# Minibinder mutations at the KmtR interface

The target is the HTH-type transcriptional regulator KmtR from Thiomonas sp.

Target sequence: MVAEETIELLRAMANRRRLILLSLLLDGEHNVSALQALSGHTQACVSQHLAVMRKARLVAAQRRGHSVVYRLQPQVAGAVRELLGACLAPT

Starting binder: MLTEKRLSRMIKRVKKNLKKFKKLKRKLIRIARRAFEAGNYEAYRKTLKQVEKIGEIIKILKKILKNLKEIREELRAA

Structure prediction before any mutation:
């Protein structure tokens, strides 16, 4: 049986800018400034798309000292890697 | 960082999953037909709900595939 949560997760992935951010998060945790620099997107754009992905439970925010880092939600990270395959060695 | 090599691997993986879900959809349609012919209308309706959800997944995977191909085209043009 396909859960509605799975469909919502996939919808959150179906955006060009979010796919770029997801590929970066497959490589590790990043704060918004790092995601902005690596993606070439504005901070407002990055923040907006992170919010969409967080609401869909695709990513998680974690306080790290005085900053916030984002990562793939642990419960879905394996499925995202299986679907996209980007976590295989970047060599 | 997204390289053309990583994008090609991602595209290949999404295509594989898309093919898998298309095959699953066809199988579920056959199961639904057999349930209907056997008079098992509860199984028929439940299976059709699964077909609908798989169809939505196929639609979304096609959009993801399109987005990945567009990103790859931009890297190739640079």
């Amino acid at each position: 049986m396909v859960a509605e949560e799975t469909i919502e997760l996939l919808r959150a992935m179906a955006n060009r800018r979010r796919l770029i951010l997801l590929s970066l998060l497959l490589d590790g945790e990043h704060n918004v400034s790092a995601l902005q620099a690596l993606s070439g997107h504005t901070q407002a754009c990055v923040s907006q798309h992170l919010a969409v992905m967080r609401k869909a439970r695709l990513v998680a925010a974690q306080r790290r000292g005085h900053s916030v880092v984002y990562r793939l939600q642990p419960q879905v990270a394996g499925a995202v890697r299986e679907l996209l395959g980007a976590c295989l060695a970047p060599t | 960082m997204l390289t053309e090599k990583r994008l090609s691997r991602m595209i290949k993986r999404v295509k594989k999953n898309l093919k898998k879900f298309k095959k699953l959809k066809r199988k579920l349609i056959r199961i639904a037909r057999r349930a209907f012919e056997a008079g098992n209308y509860e199984a028929y309706r439940k299976t059709l709900k699964q077909v609908e959800k798989i169809g939505e997944i196929i639609k979304i995977l096609k959009k993801i595939l399109k987005n990945l191909k567009e990103i790859r085209e931009e890297l190739r043009a640079a």

All structures and binding outcomes here are computed predictions, not measurements.

## The binder's N terminus and charged contacts

Design 1 applies K5A, R6Q and K53H to the starting binder, the initial reference. Binder Lys5 has no steady partner, Arg6 forms a salt bridge with target Asp27, and Lys53 packs against target Val2 and Ile7, hydrogen-bonding to the Val2 backbone. Of the two, the reference is the better predicted binder, and it stays. Gln6 touches target Cys87 instead, and His53 keeps only the packing. The lost polar links may explain the decline.

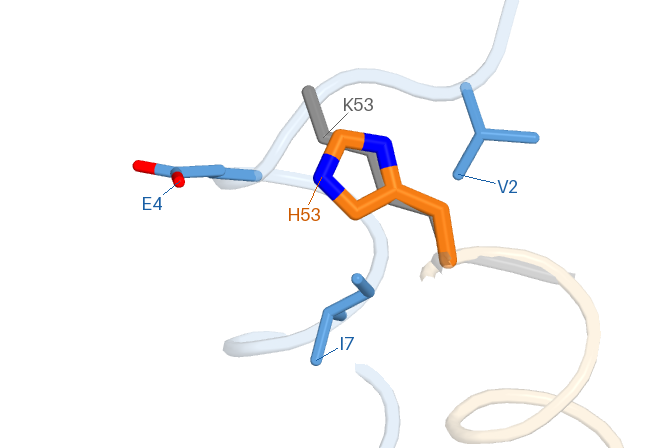
K53H beside target Val2, Glu4 and Ile7, with the old side chain gray, the new one orange and the target blue. Here and below, any dashes link polar atoms that lie close in one sampled model; the description keeps to bonds found in a majority of the models.

Design 2 combines L2D, E70D and E74W. Binder Leu2 lies against target Ile20 and Ser23, while Glu70 grazes target Arg16 and Glu74 pairs with it. Relative to the reference, this is predicted to be a far poorer binder, and it is dropped. No reliable pose emerges, possibly because a charge replaces nonpolar packing and a salt bridge is removed.

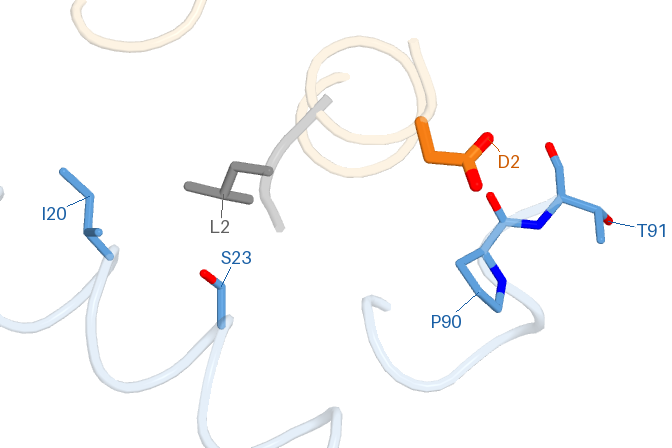
L2D overlaid on the earlier pose, near target Ile20 and Ser23.

## Helix 2 and the target's N-terminal region

Design 3 carries N17F, I60Q and K63I. Binder Asn17 touches target Leu83, Ile60 meets target Leu10 and Arg11, and Lys63 rests on target Ala14. The mutations seem to help predicted binding, and all three enter the reference. Phe17 reaches target Glu82 as well as Leu83, while Gln60 and Ile63 keep the old partners. Nonpolar side chains plausibly suit Leu83 and Ala14, though no mutation is isolated.

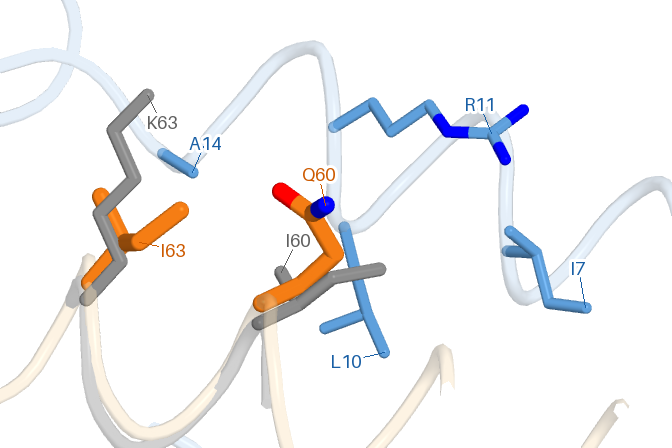
I60Q and K63I beside target Leu10, Arg11 and Ala14.

Design 4 introduces M1F, K53Y and L61Q. Binder Met1 skims target Leu24 and Asp27, Lys53 contacts target Val2 and Ile7, and Leu61 meets target Leu83. The predicted result is a setback, leaving the reference unchanged. Tyr53 hydrogen-bonds to target Glu4, but binder residues 50, 53 and 54 lose target Val2, and polar Gln61 hardly reaches Leu83. These losses may outweigh the new bond.

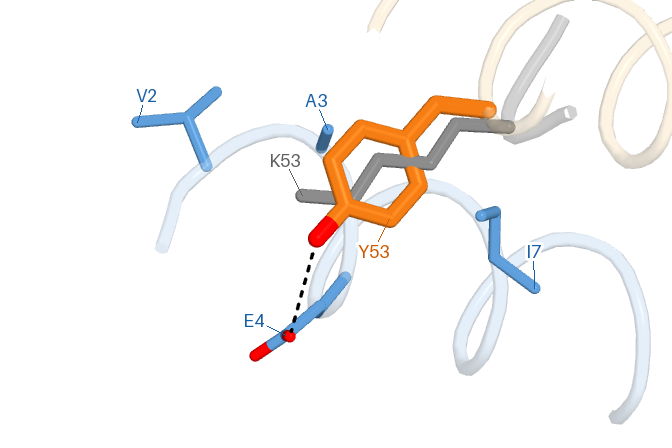
K53Y beside target Val2, Ala3, Glu4 and Ile7.

Design 5 combines L2A, R13Y and I57R. Binder Leu2 covers target Ile20 and Ser23, Arg13 touches target Gly85, and Ile57 sits among target Val2, Ile7 and Leu10. Put simply, the variant is expected to bind far less tightly and is discarded. Its placement is uncertain. A charge among aliphatic side chains and less packing at position 2 are both plausible causes.

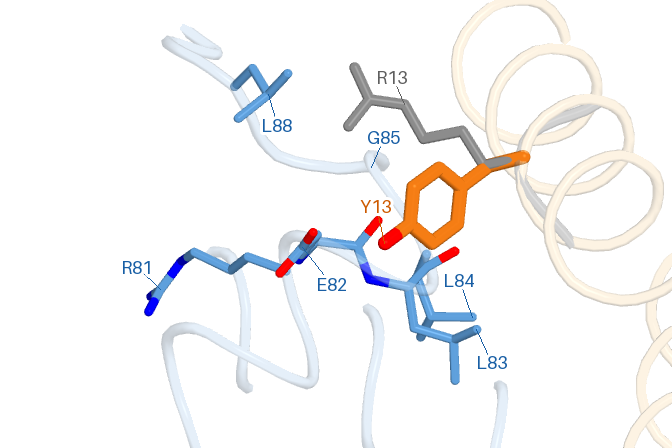
R13Y overlaid on the earlier pose, near target Leu83, Leu84 and Gly85.

Design 6 carries R13W, I54Y and I64R. Binder Arg13 adjoins target Gly85, Ile54 touches target Val2, and Ile64 nestles against target Met13, Ala14 and Leu19. Of the two, the reference is by far the better predicted binder and is retained. The variant finds no dependable pose. Arginine probably suits this nonpolar patch poorly, and the two new rings may add crowding.

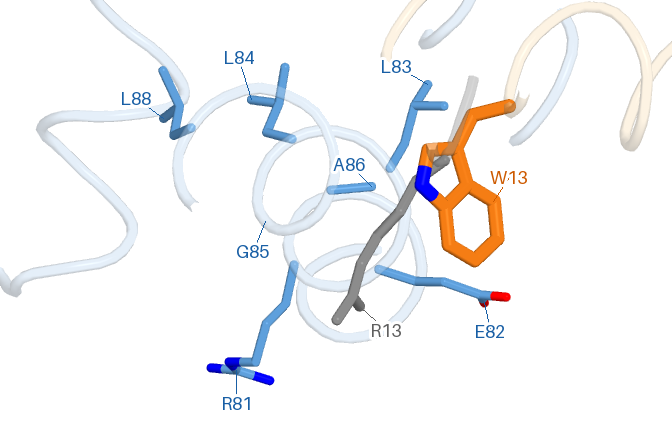
R13W beside target Glu82, Leu83, Leu84 and Gly85.

## Contacts around target Ser23 and Leu83

Design 7 introduces L2F, K53E and L61F. Binder Leu2 contacts target Ile20 and Ser23, Lys53 target Val2 and Ile7, and Leu61 target Leu83. Relative to the reference, the variant is predicted to be about equivalent and is not adopted. Phe2 adds target Leu19 and Phe61 adds target Leu10, while Glu53 touches only target Ala3. The extra packing may offset the contacts lost at Val2.

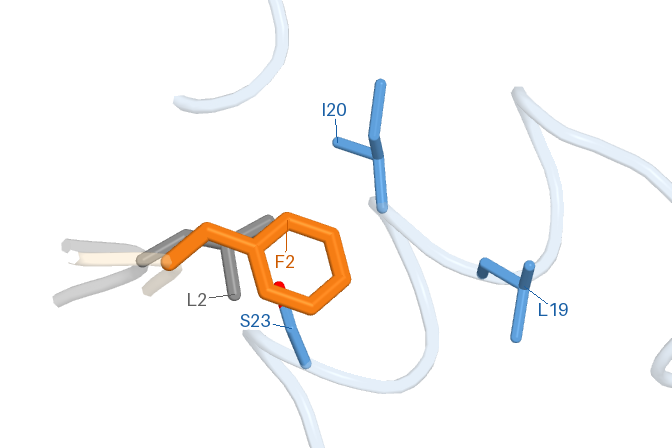
L2F beside target Leu19, Ile20 and Ser23.

Design 8 combines L2I, R13G and I64M. Binder Leu2 meets target Ile20 and Ser23, Arg13 target Gly85, and Ile64 target Met13, Ala14 and Leu19. The set appears to help predicted binding and becomes the reference. Ile2 keeps only Ser23, but Met64 extends to target Leu83, and binder Val14 gains a backbone hydrogen bond to that residue. Flexible methionine and tiny glycine may together allow a closer approach.

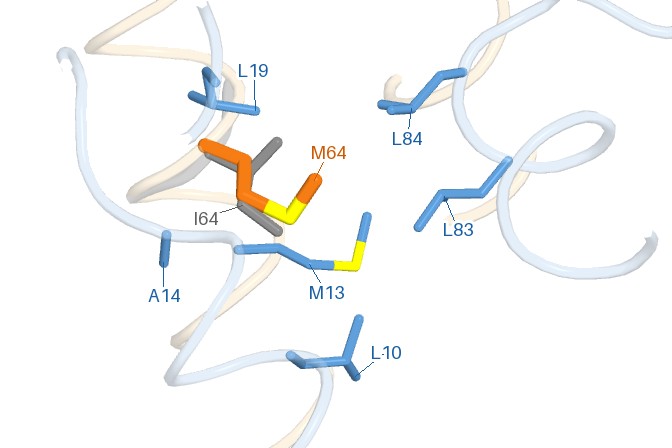
I64M among target Met13, Ala14, Leu19 and Leu83.

Design 9 carries R6H, E56L and L61V. Binder Arg6 touches target Leu26 and pairs with Asp27, Glu56 touches target Ile7 and pairs with Arg11, and Leu61 meets target Leu83. The prediction is a large setback, so the reference stands. His6 and Val61 lack steady partners, and Leu56 keeps only Ile7. Losing both salt bridges and shortening residue 61 probably weakens several sites at once.

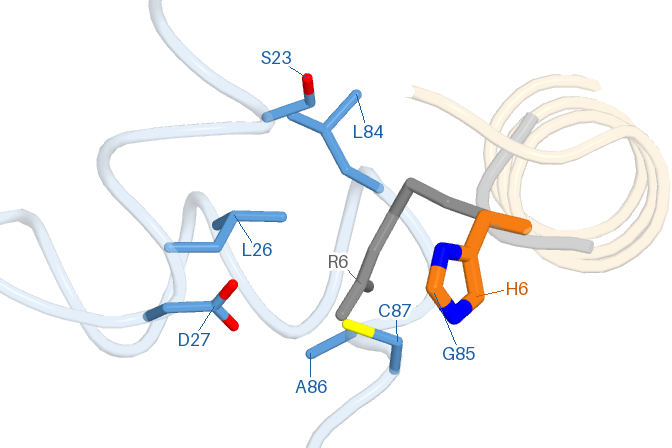
R6H near target Ser23, Leu26 and Asp27.

Design 10 introduces M10Q, K53R and L61Y. Binder Met10 lies against target Ser23 and Leu84, Lys53 against target Val2 and Ile7, and Leu61 against target Leu83. In short, modelled binding is much weaker, and the variant is set aside. It has no well-defined pose. Since a design with Phe61 holds its ground, the tyrosine hydroxyl is a suspect, as is polar Gln10 beside a leucine.

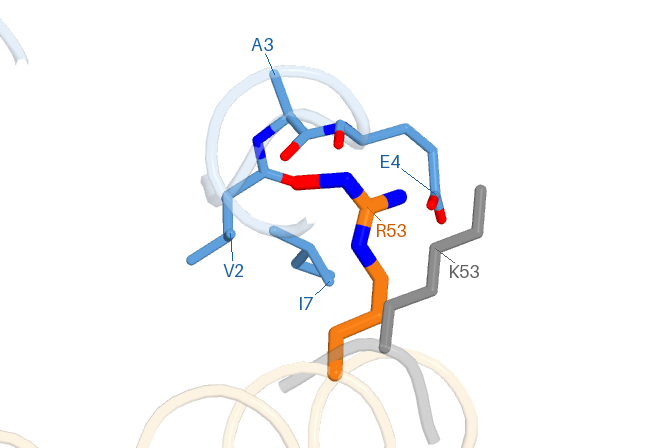
K53R beside target Val2, Ala3, Glu4 and Ile7.

Design 11 combines F17Y, I54V and I57A. Binder Phe17 covers target Glu82 and Leu83, Ile54 touches target Val2, and Ile57 touches Val2 and Leu10. Neither variant nor reference is predicted to be clearly better, so the reference stays. Tyr17 adds a hydrogen bond to Glu82, Val54 keeps Val2, and Ala57 only brushes the target. Small gains and losses may cancel.

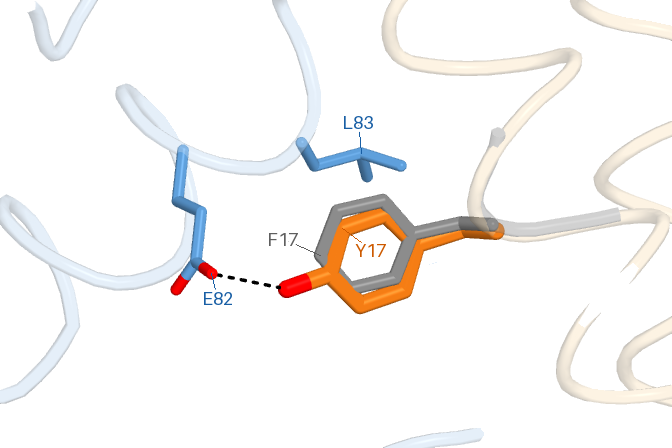
F17Y beside target Glu82 and Leu83.

## Helix 2 along target Ala14 to Ile20

Design 12 carries G13P, I63W and M64Y. Binder Gly13 grazes target Leu83 and Gly85, Ile63 rests on target Ala14, and Met64 spans target Met13, Ala14, Leu19 and Leu83. Compared with the reference, it is a far poorer predicted binder and is dropped. No credible complex results. Proline could distort helix 1, and the rings could overfill the space around Ala14.

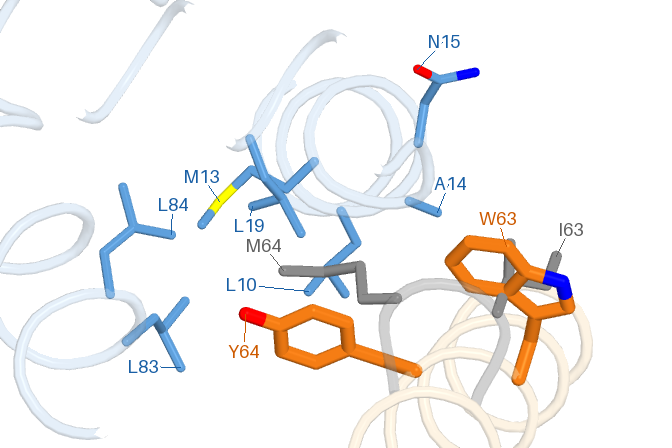
M64Y and I63W near target Met13, Ala14, Leu19 and Leu83.

Design 13 introduces L61E, I71V and E74R. Binder Leu61 touches target Leu83, Ile71 meets target Arg16 and Ile20, and Glu74 pairs with Arg16. These mutations seem to hurt predicted binding greatly, and none is kept. The pose is unresolved. Arg74 would be expected to repel Arg16, while Glu61 would put a charge against a leucine.

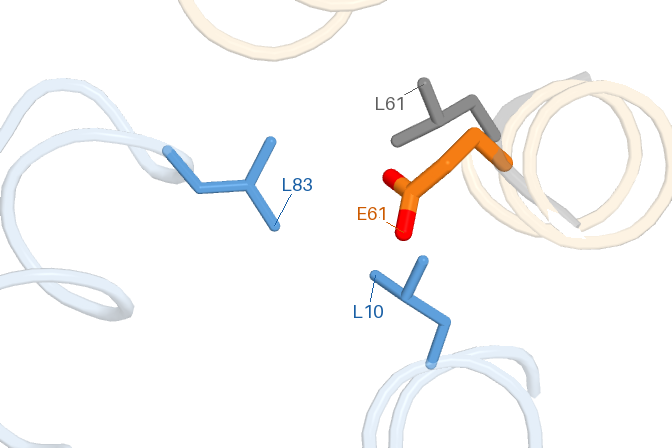
L61E overlaid on the earlier pose, near target Leu10 and Leu83.

Design 14 combines K53I, M64R and L68I. Binder Lys53 hydrogen-bonds to target Val2, Met64 fills the patch around target Leu19, and Leu68 also touches Leu19. The computed outcome is a major setback, and the reference holds. As in design 6, an arginine at position 64 coincides with an unreliable pose, suggesting that this site disfavors charge.

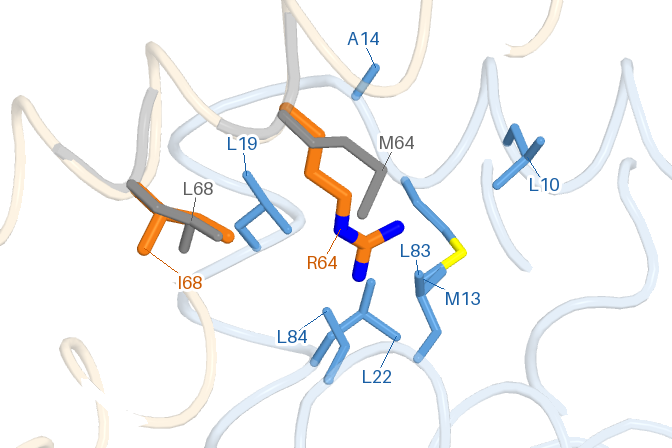
M64R and L68I overlaid on the earlier pose, near target Met13, Ala14, Leu19 and Leu83.

Design 15 carries R6W, M10N and E74Y. Binder Arg6 pairs with target Asp27, Met10 contacts target Ser23 and Leu84, and Glu74 pairs with target Arg16. Put simply, it is predicted to bind far less tightly and is not pursued. The binder cannot be placed with confidence, perhaps because two salt bridges vanish and residue 10 becomes short and polar.

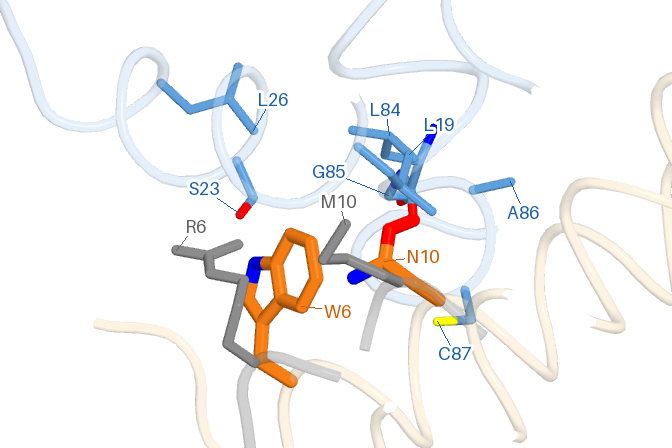
M10N and R6W near target Ser23, Leu26 and Leu84.

## Contacts at target Val2 and Arg16

Design 16 introduces M1S, E37R and I57A. Binder Met1 makes a backbone hydrogen bond with target Leu38, Glu37 has no steady partner, and Ile57 touches target Val2 and Leu10. Neither this variant nor the reference has a clear predicted advantage, and the reference remains. Ser1 keeps the bond, Arg37 stays free, and Ala57 makes only faint contact. As in design 11, the bulk of Ile57 appears dispensable.

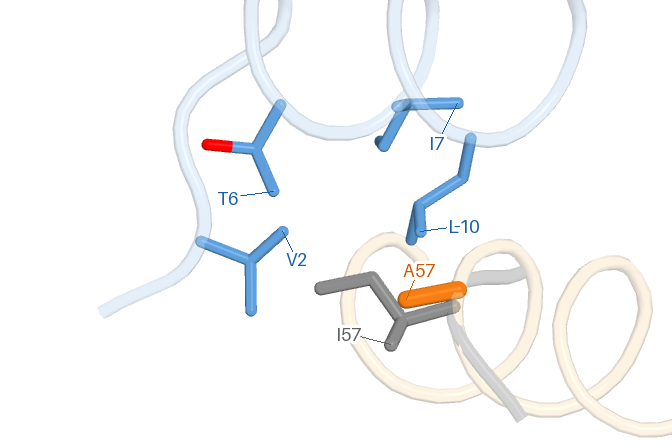
I57A near target Val2, Thr6, Ile7 and Leu10.

Design 17 combines R6K, I57V and N67L. Binder Arg6 engages target Leu26 and Asp27, Ile57 target Val2 and Leu10, and Asn67 target Arg16. Against the reference, it is a roughly equivalent predicted binder and is not adopted. Lys6 preserves the salt bridge, suggesting that charge is what matters there, and Val57 keeps both partners. Leu67 adds target Asn15 and Leu19, perhaps offset by binder Met64 losing Leu19 and Leu83.

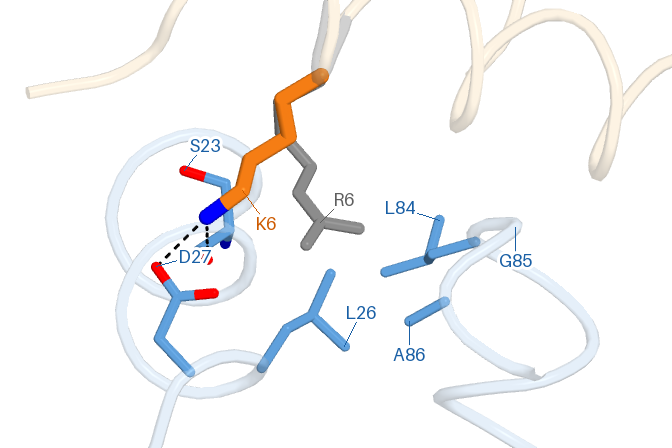
R6K beside target Ser23, Leu26 and Asp27.

Design 18 carries Q50E, K53W and N67I. Binder Gln50 touches target Met1, Gln50 and Lys53 both hydrogen-bond to the target Val2 backbone, and Asn67 meets target Arg16. The set seems neutral for predicted binding, so the reference stays. Glu50 disengages, Trp53 lies against target Ala3 and Ile7, and Ile67 adds target Asn15 and Leu19. New packing may compensate for the lost bonds.

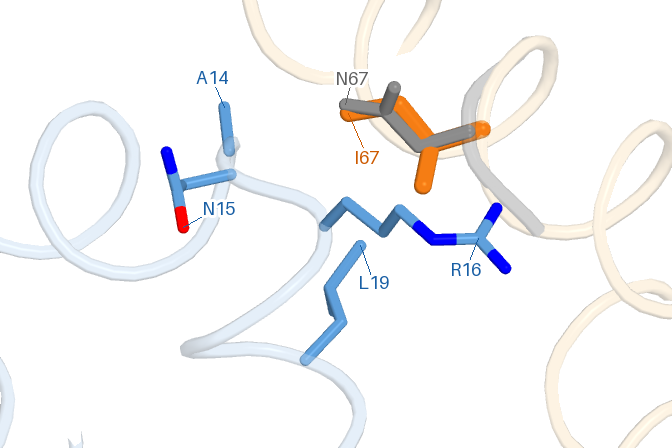
N67I beside target Ala14, Asn15, Arg16 and Leu19.

## The interface as a whole

The best is design 8, carrying L2I, R13G, N17F, I60Q, K63I and I64M. It has a confidently modelled interface and is predicted to bind far better than the starting binder.

Final binder: MITEKRLSRMIKGVKKFLKKFKKLKRKLIRIARRAFEAGNYEAYRKTLKQVEKIGEIIKQLKIMLKNLKEIREELRAA

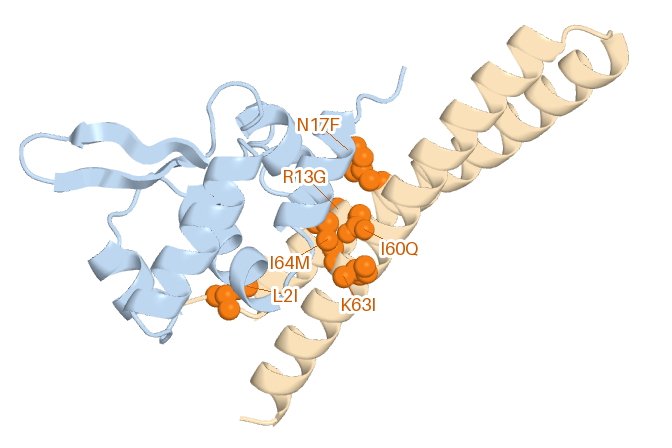
The final complex, with the target pale blue, the binder pale orange and side chains that differ from the start as orange spheres.

Because mutations come in groups, preferences at single positions are inferences. The predictions favor a nonpolar core facing target Met13, Ala14, Leu19, Leu83 and Leu84, built from binder Met10, Leu or Phe at 61, Ile63, Met64 and Leu68. They also favor an aromatic ring at 17, glycine at 13 and a sizeable hydrophobic residue at 2.

Around that core, the predictions favor complementary charges: Arg or Lys at binder position 6 for target Asp27, Glu56 for target Arg11 and Glu74 for target Arg16. Position 57 tolerates smaller nonpolar residues and 67 accepts aliphatic ones, while 53 shows no simple rule.

The predictions argue against breaking those salt bridges, placing polar residues at 10 or 61, shortening 61 to valine, putting Asp or Ala at 2, arginine at 57 or 64, tyrosine at 64, or proline or large rings at 13.